# Editing a nanobody against a SWIM-type domain

The target, a SWIM-type domain-containing protein, offers this nanobody a surface of beta strands, with hydrophobic side chains bordered by polar, charged loops and a stretch of helix. Every structure and binding outcome here is a computational prediction, not a measurement.

Target sequence: MVKLKVSSQVRRKGYTIFKSNGVKIALETNERIHFNVKGENEEHFVIFDKKRKKFSCDCQFFALHEKPCSHIYAAYLFLKSSKRL

Starting nanobody: QVQLQESGGGLVQAGGSLRLSCAASGGTSSIKVMAWFRQAPGKAREFAAGIDWDGGETDYEDSVKGRFTISRDNAKNTMYLQMNSLKPEDTAVYYCAAFVFDDDSGEIVFIFKVYWGKGTQVTVSS

Predicted starting complex, target first:
């Protein structure tokens, strides 16, 4: 999965988080990367499954819609910029 | 649901050691990662150490590397944090967290939940 399709709002918010250095790796294993993603007023966990190329987040948007949120998009940009995709 | 019970906190002088334990019970078969977070007075709760429950890979926040060692006993569903060379800045409430993968229904996403313990106080006096 080379690109995530997200709304313009999710893209803008995710880009802002990434550029403000809001994405940090907390734990990396052979199978997964666990991120702490710091948004405006909250910090959320994002997990990337390396083998399946899948993301998850503990935020309310993700819980309600099961679609990539701005936190996931920020982690995706981090992965692209560090050539881990 | 997963229940987590921390133990081993207390008061210790700088340079001393403590060993924390976190026992997991309930629906533990889906635990993929366990971790210690800590919250110092007036600060946000932050990652300290984590361990992959299947493969045993570990990672640490920079300020604790070389002083803290996370380990596990899968037979007891228990995670440990050995804390050596303790400093006053290590004073915090230490929380056990379990990352549980619950559902895998999407093509590009999956679901996980985080369960938290109640925390155990560690106080390092100078």
């Amino acid at each position: 999965m080379v690109k995530l399709k997200v709304s313009s709002q999710v893209r803008r918010k995710g880009y802002t988080i990434f550029k403000s250095n809001g994405v940090k790796i907390a734990l990396e294993t052979n199978e997964r990367i666990h991120f702490n993603v710091k948004g405006e007023n909250e910090e959320h966990f994002v997990i990337f499954d390396k083998k399946r190329k899948k993301f998850s987040c503990d935020c309310q948007f993700f819980a309600l819609h099961e679609k990539p949120c701005s936190h996931i998009y920020a982690a995706y940009l981090f992965l692209k910029s560090s050539k881990r995709l | 649901q997963v229940q987590l019970q921390e133990s081993g906190g207390g008061l210790v002088q700088a340079g001393g050691s403590l060993r924390l334990s976190c026992a997991a019970s309930g629906g533990t078969s889906s635990i993929k990662v366990m971790a210690w977070f800590r919250q110092a007075p007036g600060k946000a709760r932050e990652f300290a150490a984590g361990i992959d429950w299947d493969g045993g890979e570990t990672d640490y926040e920079d300020s604790v590397k070389g002083r803290f060692t996370i380990s596990r006993d899968n037979a007891k569903n228990t995670m440990y944090l050995q804390m050596n060379s303790l400093k006053p800045e290590d004073t915090a409430v230490y929380y056990c967290a379990a990352f549980v993968f619950d559902d895998d229904s999407g093509e590009i996403v999956f679901i996980f939940k985080v369960y938290w313990g109640k925390g155990t106080q560690v106080t390092v006096s100078s």

Numbering runs sequentially along each chain, without an antibody scheme. The nanobody's CDR2 loop meets the target around L27, T29, N30 and R32, while its long CDR3 covers target F45, I47 and K54 through D58, reaching F62 and E66. Each design edits the baseline, the best sequence so far, and its edits carry forward only if it does better.

1. Would E107N, in CDR3, help or hurt the interaction? Result: It is predicted to hurt badly. E107 only grazes target K54, and with asparagine the nanobody cannot be placed reliably. A negative charge near that lysine may matter more than the light contact suggests.

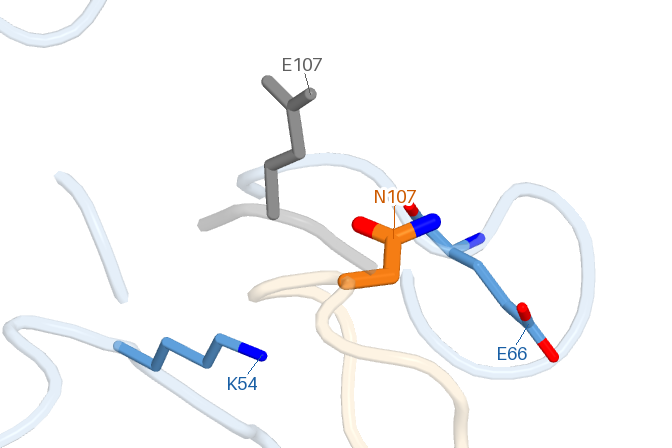
E107N beside target K54 and E66, with the old side chain gray, the new one orange and target residues blue. These views use one predicted model apiece and draw its polar contacts as dashes; the description keeps to bonds found in a majority of the models.

2. Does V33E/D52E/E57G/D59L give the target a stronger partner? Result: No, a far weaker one is predicted. In the baseline, CDR1's V33 rests on target L27 and H34. In CDR2, D52 forms a salt bridge with target R32, E57 hydrogen-bonds to target N30, and D59 meets target L27. Changing all four leaves no dependable binding mode, and no single edit can be blamed.

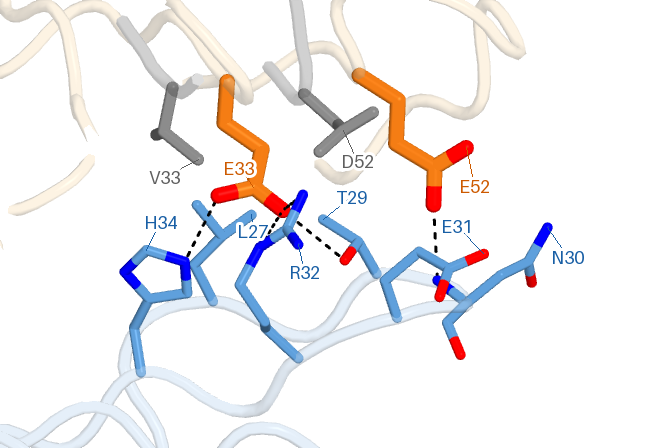
V33E and D52E with target L27, T29, R32 and H34.

3. Would the F110W variant bind less well than the baseline? Result: Yes, less well, as modelled. CDR3's F110 lies against target I47, K54, F55 and S56. Tryptophan keeps the backbone hydrogen bond to target F55, but the nanobody shifts and the ring meets target L4 and P68 instead. It may be too large for the original site.

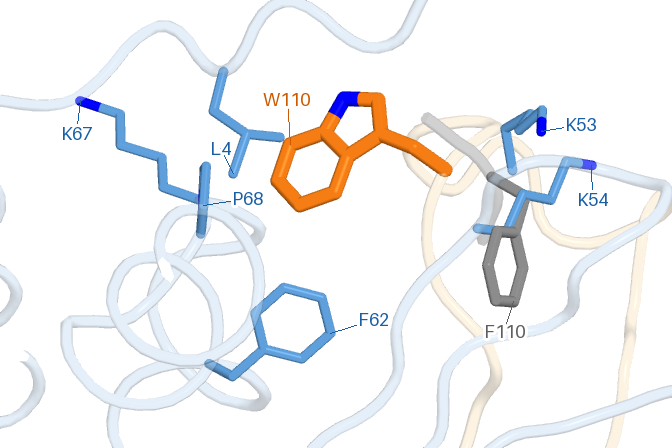
F110W with target L4, K54, F62 and P68.

4. Would E107Q help or hurt? Result: It hurts predicted binding. Glutamine brushes target K54 as glutamate does, but the nanobody moves, losing contacts around target A26, L27 and N30 and bringing its own K32 near the like-charged target R52. Since glutamine is about glutamate's size, lost charge is the likely cause.

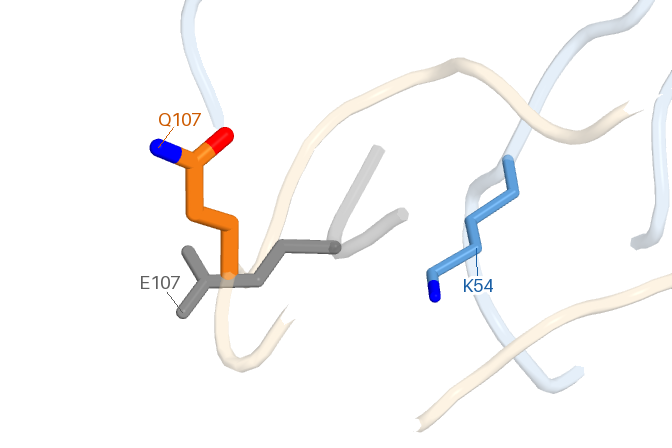
E107Q beside target K54.

5. Does G50I/D59E/F101M/E107T make a stronger partner? Result: No, a weaker one is expected. In CDR2, I50 gains packing against target L27 and F45, and E59 trades target L27 for A26. In CDR3, T107 adds a backbone hydrogen bond to target K54, but M101 loses the phenylalanine's hold on target R32 and I47. That loss, or the missing charge at 107, could outweigh the gains.

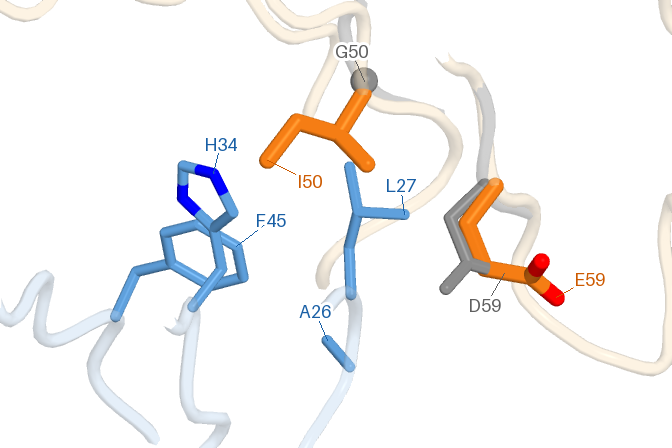
D59E and G50I with target A26, L27, H34 and F45.

6. Would S105G/V109K/I111T/F112D, all in CDR3, bind less well? Result: Yes, far less well in the prediction, with no trustworthy placement. V109 and I111 normally cover target F62, while F112 nestles among target F45, I47, S56, C57 and D58. Charged and polar replacements probably suit these largely hydrophobic contacts poorly.

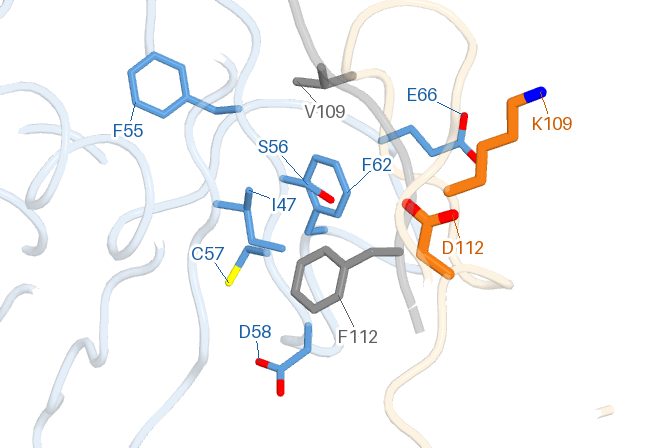
F112D and V109K with target I47, S56, D58, F62 and E66.

7. Would D52M/D59W/E107W/I111R help or hurt? Result: It is computed to hurt severely, and no convincing complex emerges. Three acidic side chains disappear, including the salt-bridge partner of target R32, and arginine replaces the isoleucine lying on target F62 and E66. Altered charge and added bulk are both plausible causes.

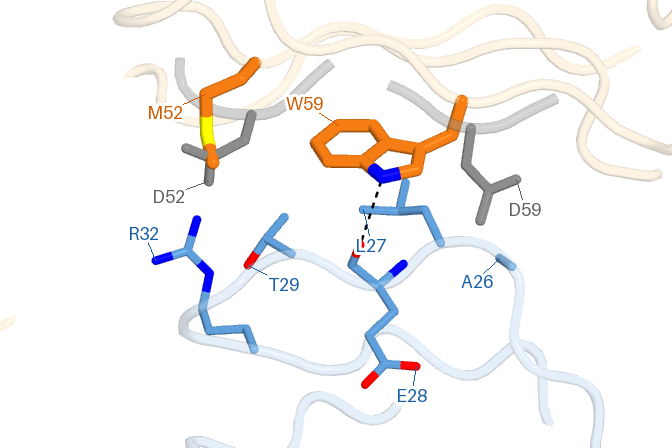
D59W and D52M with target A26, L27, T29 and R32.

8. Does F112W give the target a stronger partner? Result: No, predicted binding is much weaker. Phenylalanine fits between target F45, I47 and the S56 to D58 stretch, whereas the tryptophan variant finds no reliable position. Being aromatic is apparently not enough here, and ring size or shape seems to count.

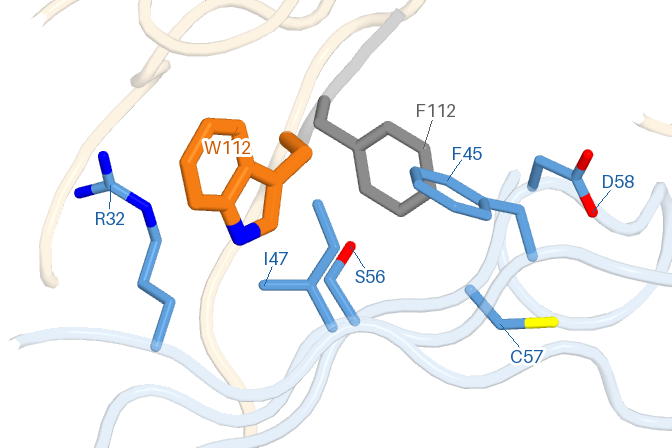
F112W with target F45, I47, S56, C57 and D58.

9. Would the D52N variant bind less well? Result: No, it is predicted to bind better, and it becomes the baseline. This CDR2 residue still rests on target T29, while its salt bridge to target R32 becomes a hydrogen bond from the neutral amide. Nanobody E57 also loses a hydrogen bond to target N30, so the contacts do not readily explain the gain.

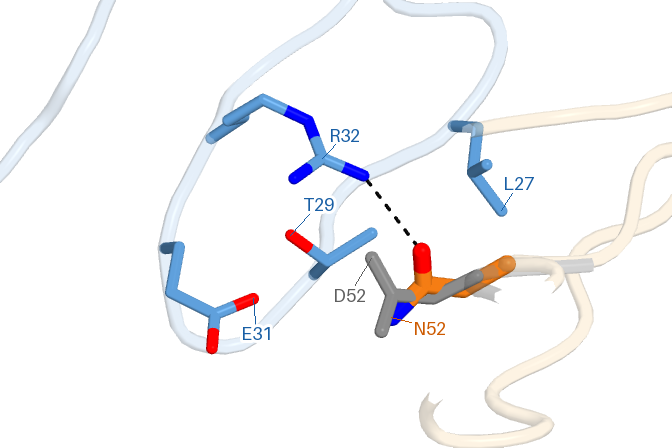
D52N with target L27, T29, E31 and R32.

10. Would V33A/F101I/I108S/V109F help or hurt? Result: It helps predicted binding, and all four edits join D52N in the baseline. V109 only skims target E66 in the preceding baseline, but F109 presses against target F62 and E66. I101 retains the packing on target R32 and I47, A33 eases away from target L27 and H34, and position 108 still just brushes target K54. Nanobody K32 and E107 gain backbone hydrogen bonds to target R32 and K54, respectively. The new aromatic pairing may contribute, though no edit is isolated.

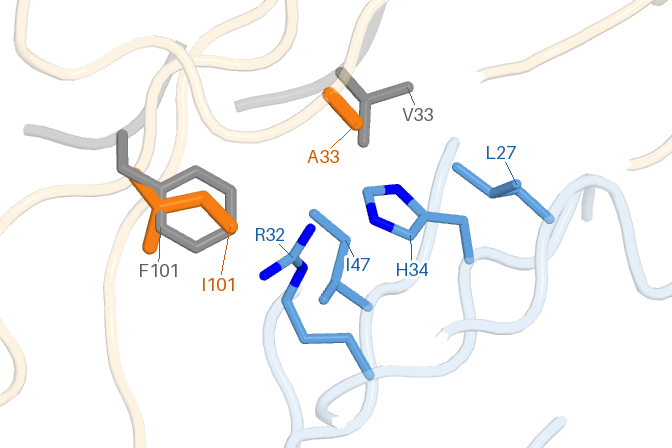
F101I and V33A with target L27, R32, H34 and I47.

11. Does S108V make a stronger partner? Result: No, a much weaker one by prediction, with no dependable placement. CDR3's S108 hardly touches target K54, so contacts say little. Valine might alter the loop's shape, although earlier baselines accommodate the similarly branched isoleucine.

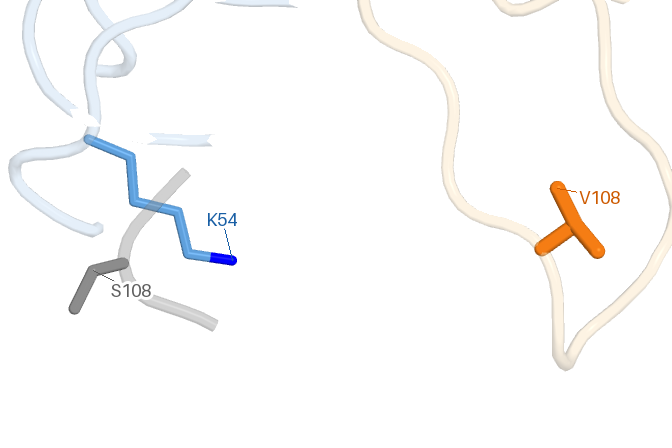
S108V beside target K54.

12. Would F99I/I101L/S105E/F109W bind less well? Result: Yes, far less well, as computed. Within CDR3, W109 spreads across target K54, F55, F62, E66 and P68, and E105 grazes target R52. However, I99 loses target F45 and L101 loses target I47. Extra contact around position 109 apparently cannot compensate for thinner coverage of the hydrophobic strand.

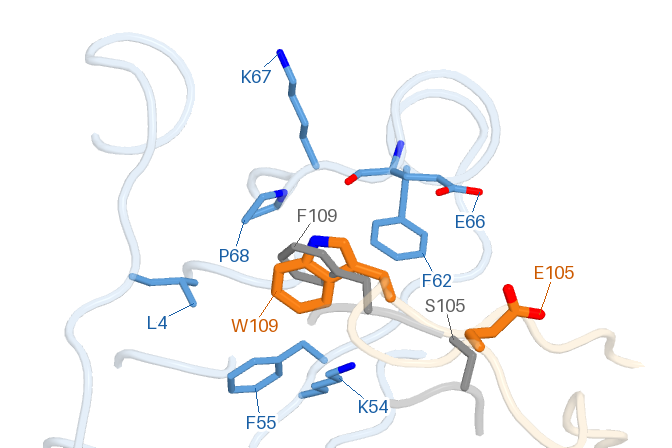
F109W and S105E with target K54, F55, F62, E66 and P68.

13. Would G50P, in CDR2, help or hurt? Result: It is expected to hurt greatly. G50 makes only glancing contact with target L27, yet proline leaves no credible complex. Its ring restricts the backbone and removes a hydrogen-bond donor, which may distort the base of the loop.

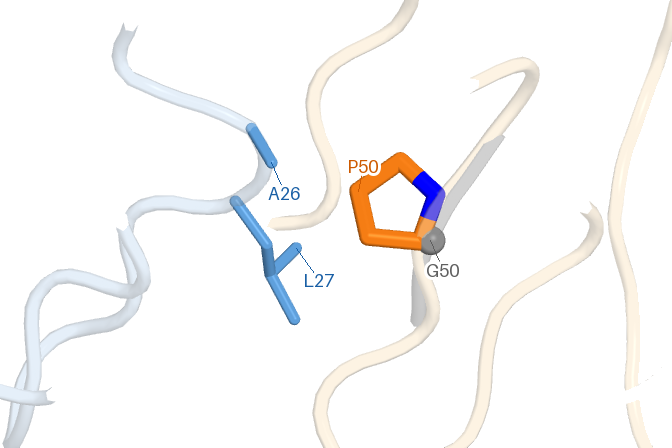
G50P beside target A26 and L27.

14. Does A33Q/E57L/T58V/D104W give the target a stronger partner? Result: No, a far weaker one is modelled, with no reliable arrangement. A33 and T58 touch the target only lightly, but E57 hydrogen-bonds to the backbone of target N30 and D104 forms a salt bridge with target R52. Hydrophobic replacements for those two acids probably fit these polar loops poorly.

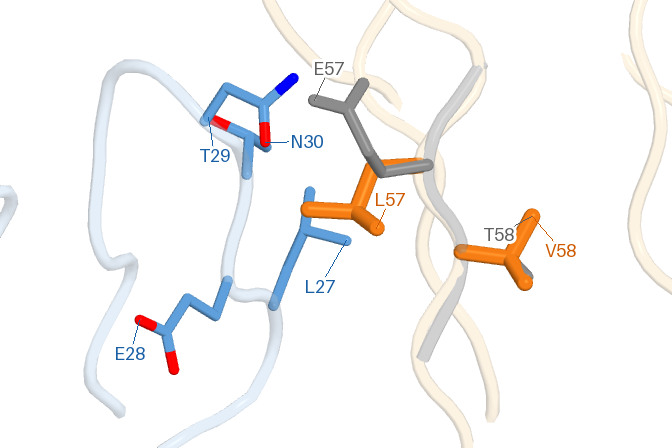
E57L and T58V with target L27, E28, T29 and N30.

15. Would G50L/D59E/D104S/G106P bind less well? Result: Yes, predicted binding falls sharply. The nanobody repositions, with L50 against target R32 and E59 forming a salt bridge to it. Neither S104 nor P106 keeps a steady contact, so the bridge to target R52 is gone, and nanobody E57 lets go of target T29 and N30. The new contacts seem a poor trade.

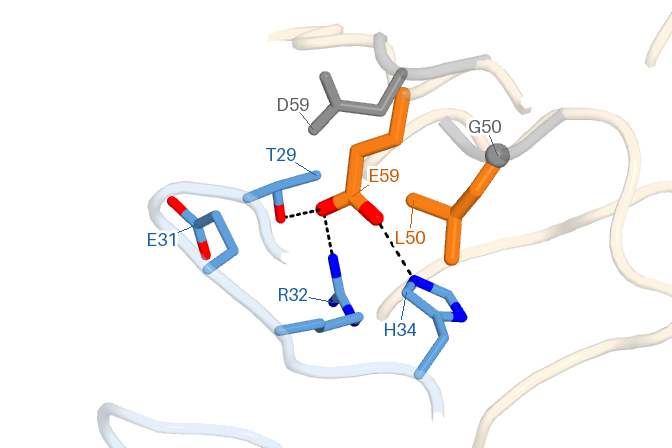
D59E and G50L with target T29, E31, R32 and H34.

16. Would F112W help or hurt on the current baseline? Result: It again hurts predicted binding badly. Tryptophan keeps target I47 and S56 and reaches target R32, but gives up target F45, C57 and D58. Nanobody I101 also loses its packing, suggesting that the larger ring crowds its neighbor.

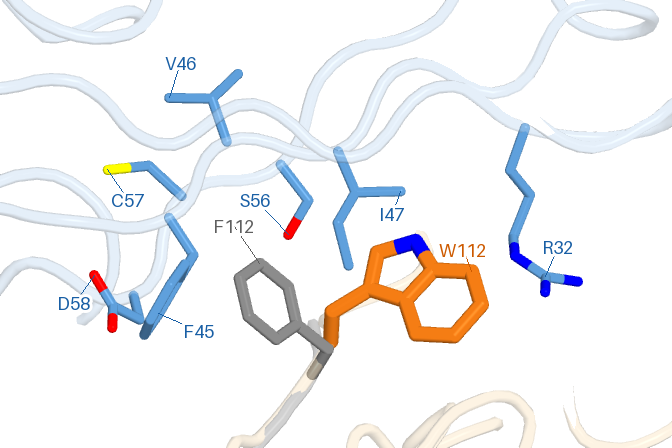
F112W with target R32, F45, I47, S56 and D58.

17. Does G106W make a stronger partner? Result: No, a far weaker one is predicted. CDR3's G106 lightly touches target R52 and K54, while tryptophan finds no lasting contact. The nanobody shifts, losing interactions with target L27, T29 and R32. The loop may need glycine's small size or flexibility.

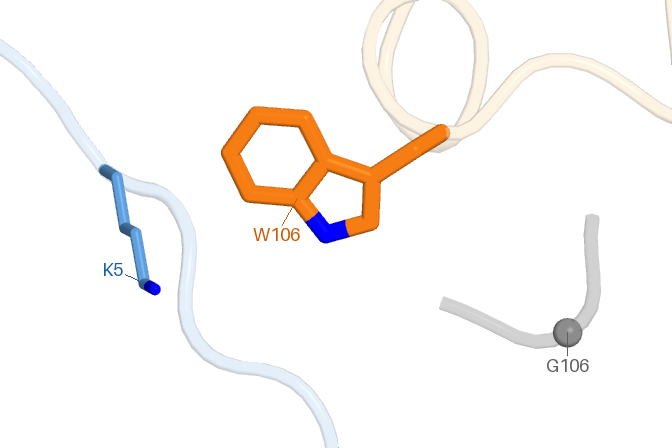
G106W with target K5.

The best design overall is design 10, which carries V33A/D52N/F101I/I108S/V109F relative to the start. It is predicted to bind far better than the starting nanobody, with a confidently modelled interface.

Final nanobody: QVQLQESGGGLVQAGGSLRLSCAASGGTSSIKAMAWFRQAPGKAREFAAGINWDGGETDYEDSVKGRFTISRDNAKNTMYLQMNSLKPEDTAVYYCAAFVIDDDSGESFFIFKVYWGKGTQVTVSS

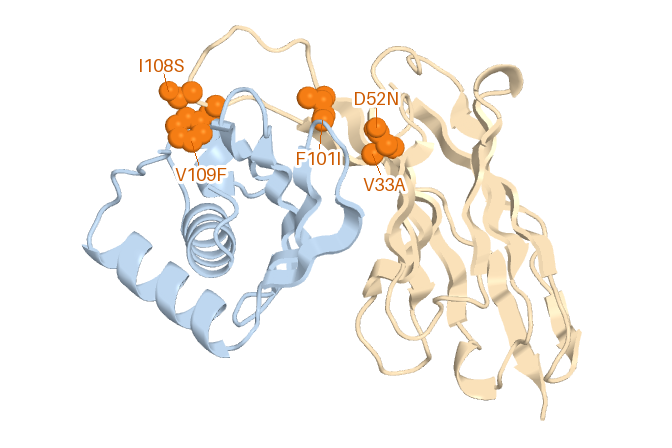
The final complex, with the target pale blue, the nanobody pale orange and side chains that differ from the start as orange spheres.

So what does this target want? The predictions favor closely fitted hydrophobic cover for its strands. Nanobody F99, F112 and V114, with framework F37 and W116, gather around target F45, while nanobody I101, F110 and F112 cover target I47. Phenylalanine beats tryptophan at both 110 and 112. Nanobody F109 adds a ring against target F62, though its support comes only as part of a group of edits.

At the polar borders, the predictions favor nanobody N52 over aspartate beside target R32, and E107 over neutral amides near target K54. The best design also keeps its acids D59, E57 and D104 facing target E28, N30 and R52, respectively. The changes to avoid, as modelled, are proline at nanobody position 50, tryptophan at 106, valine in place of S108, and combinations that gain contacts elsewhere while giving up packing on target F45 or I47.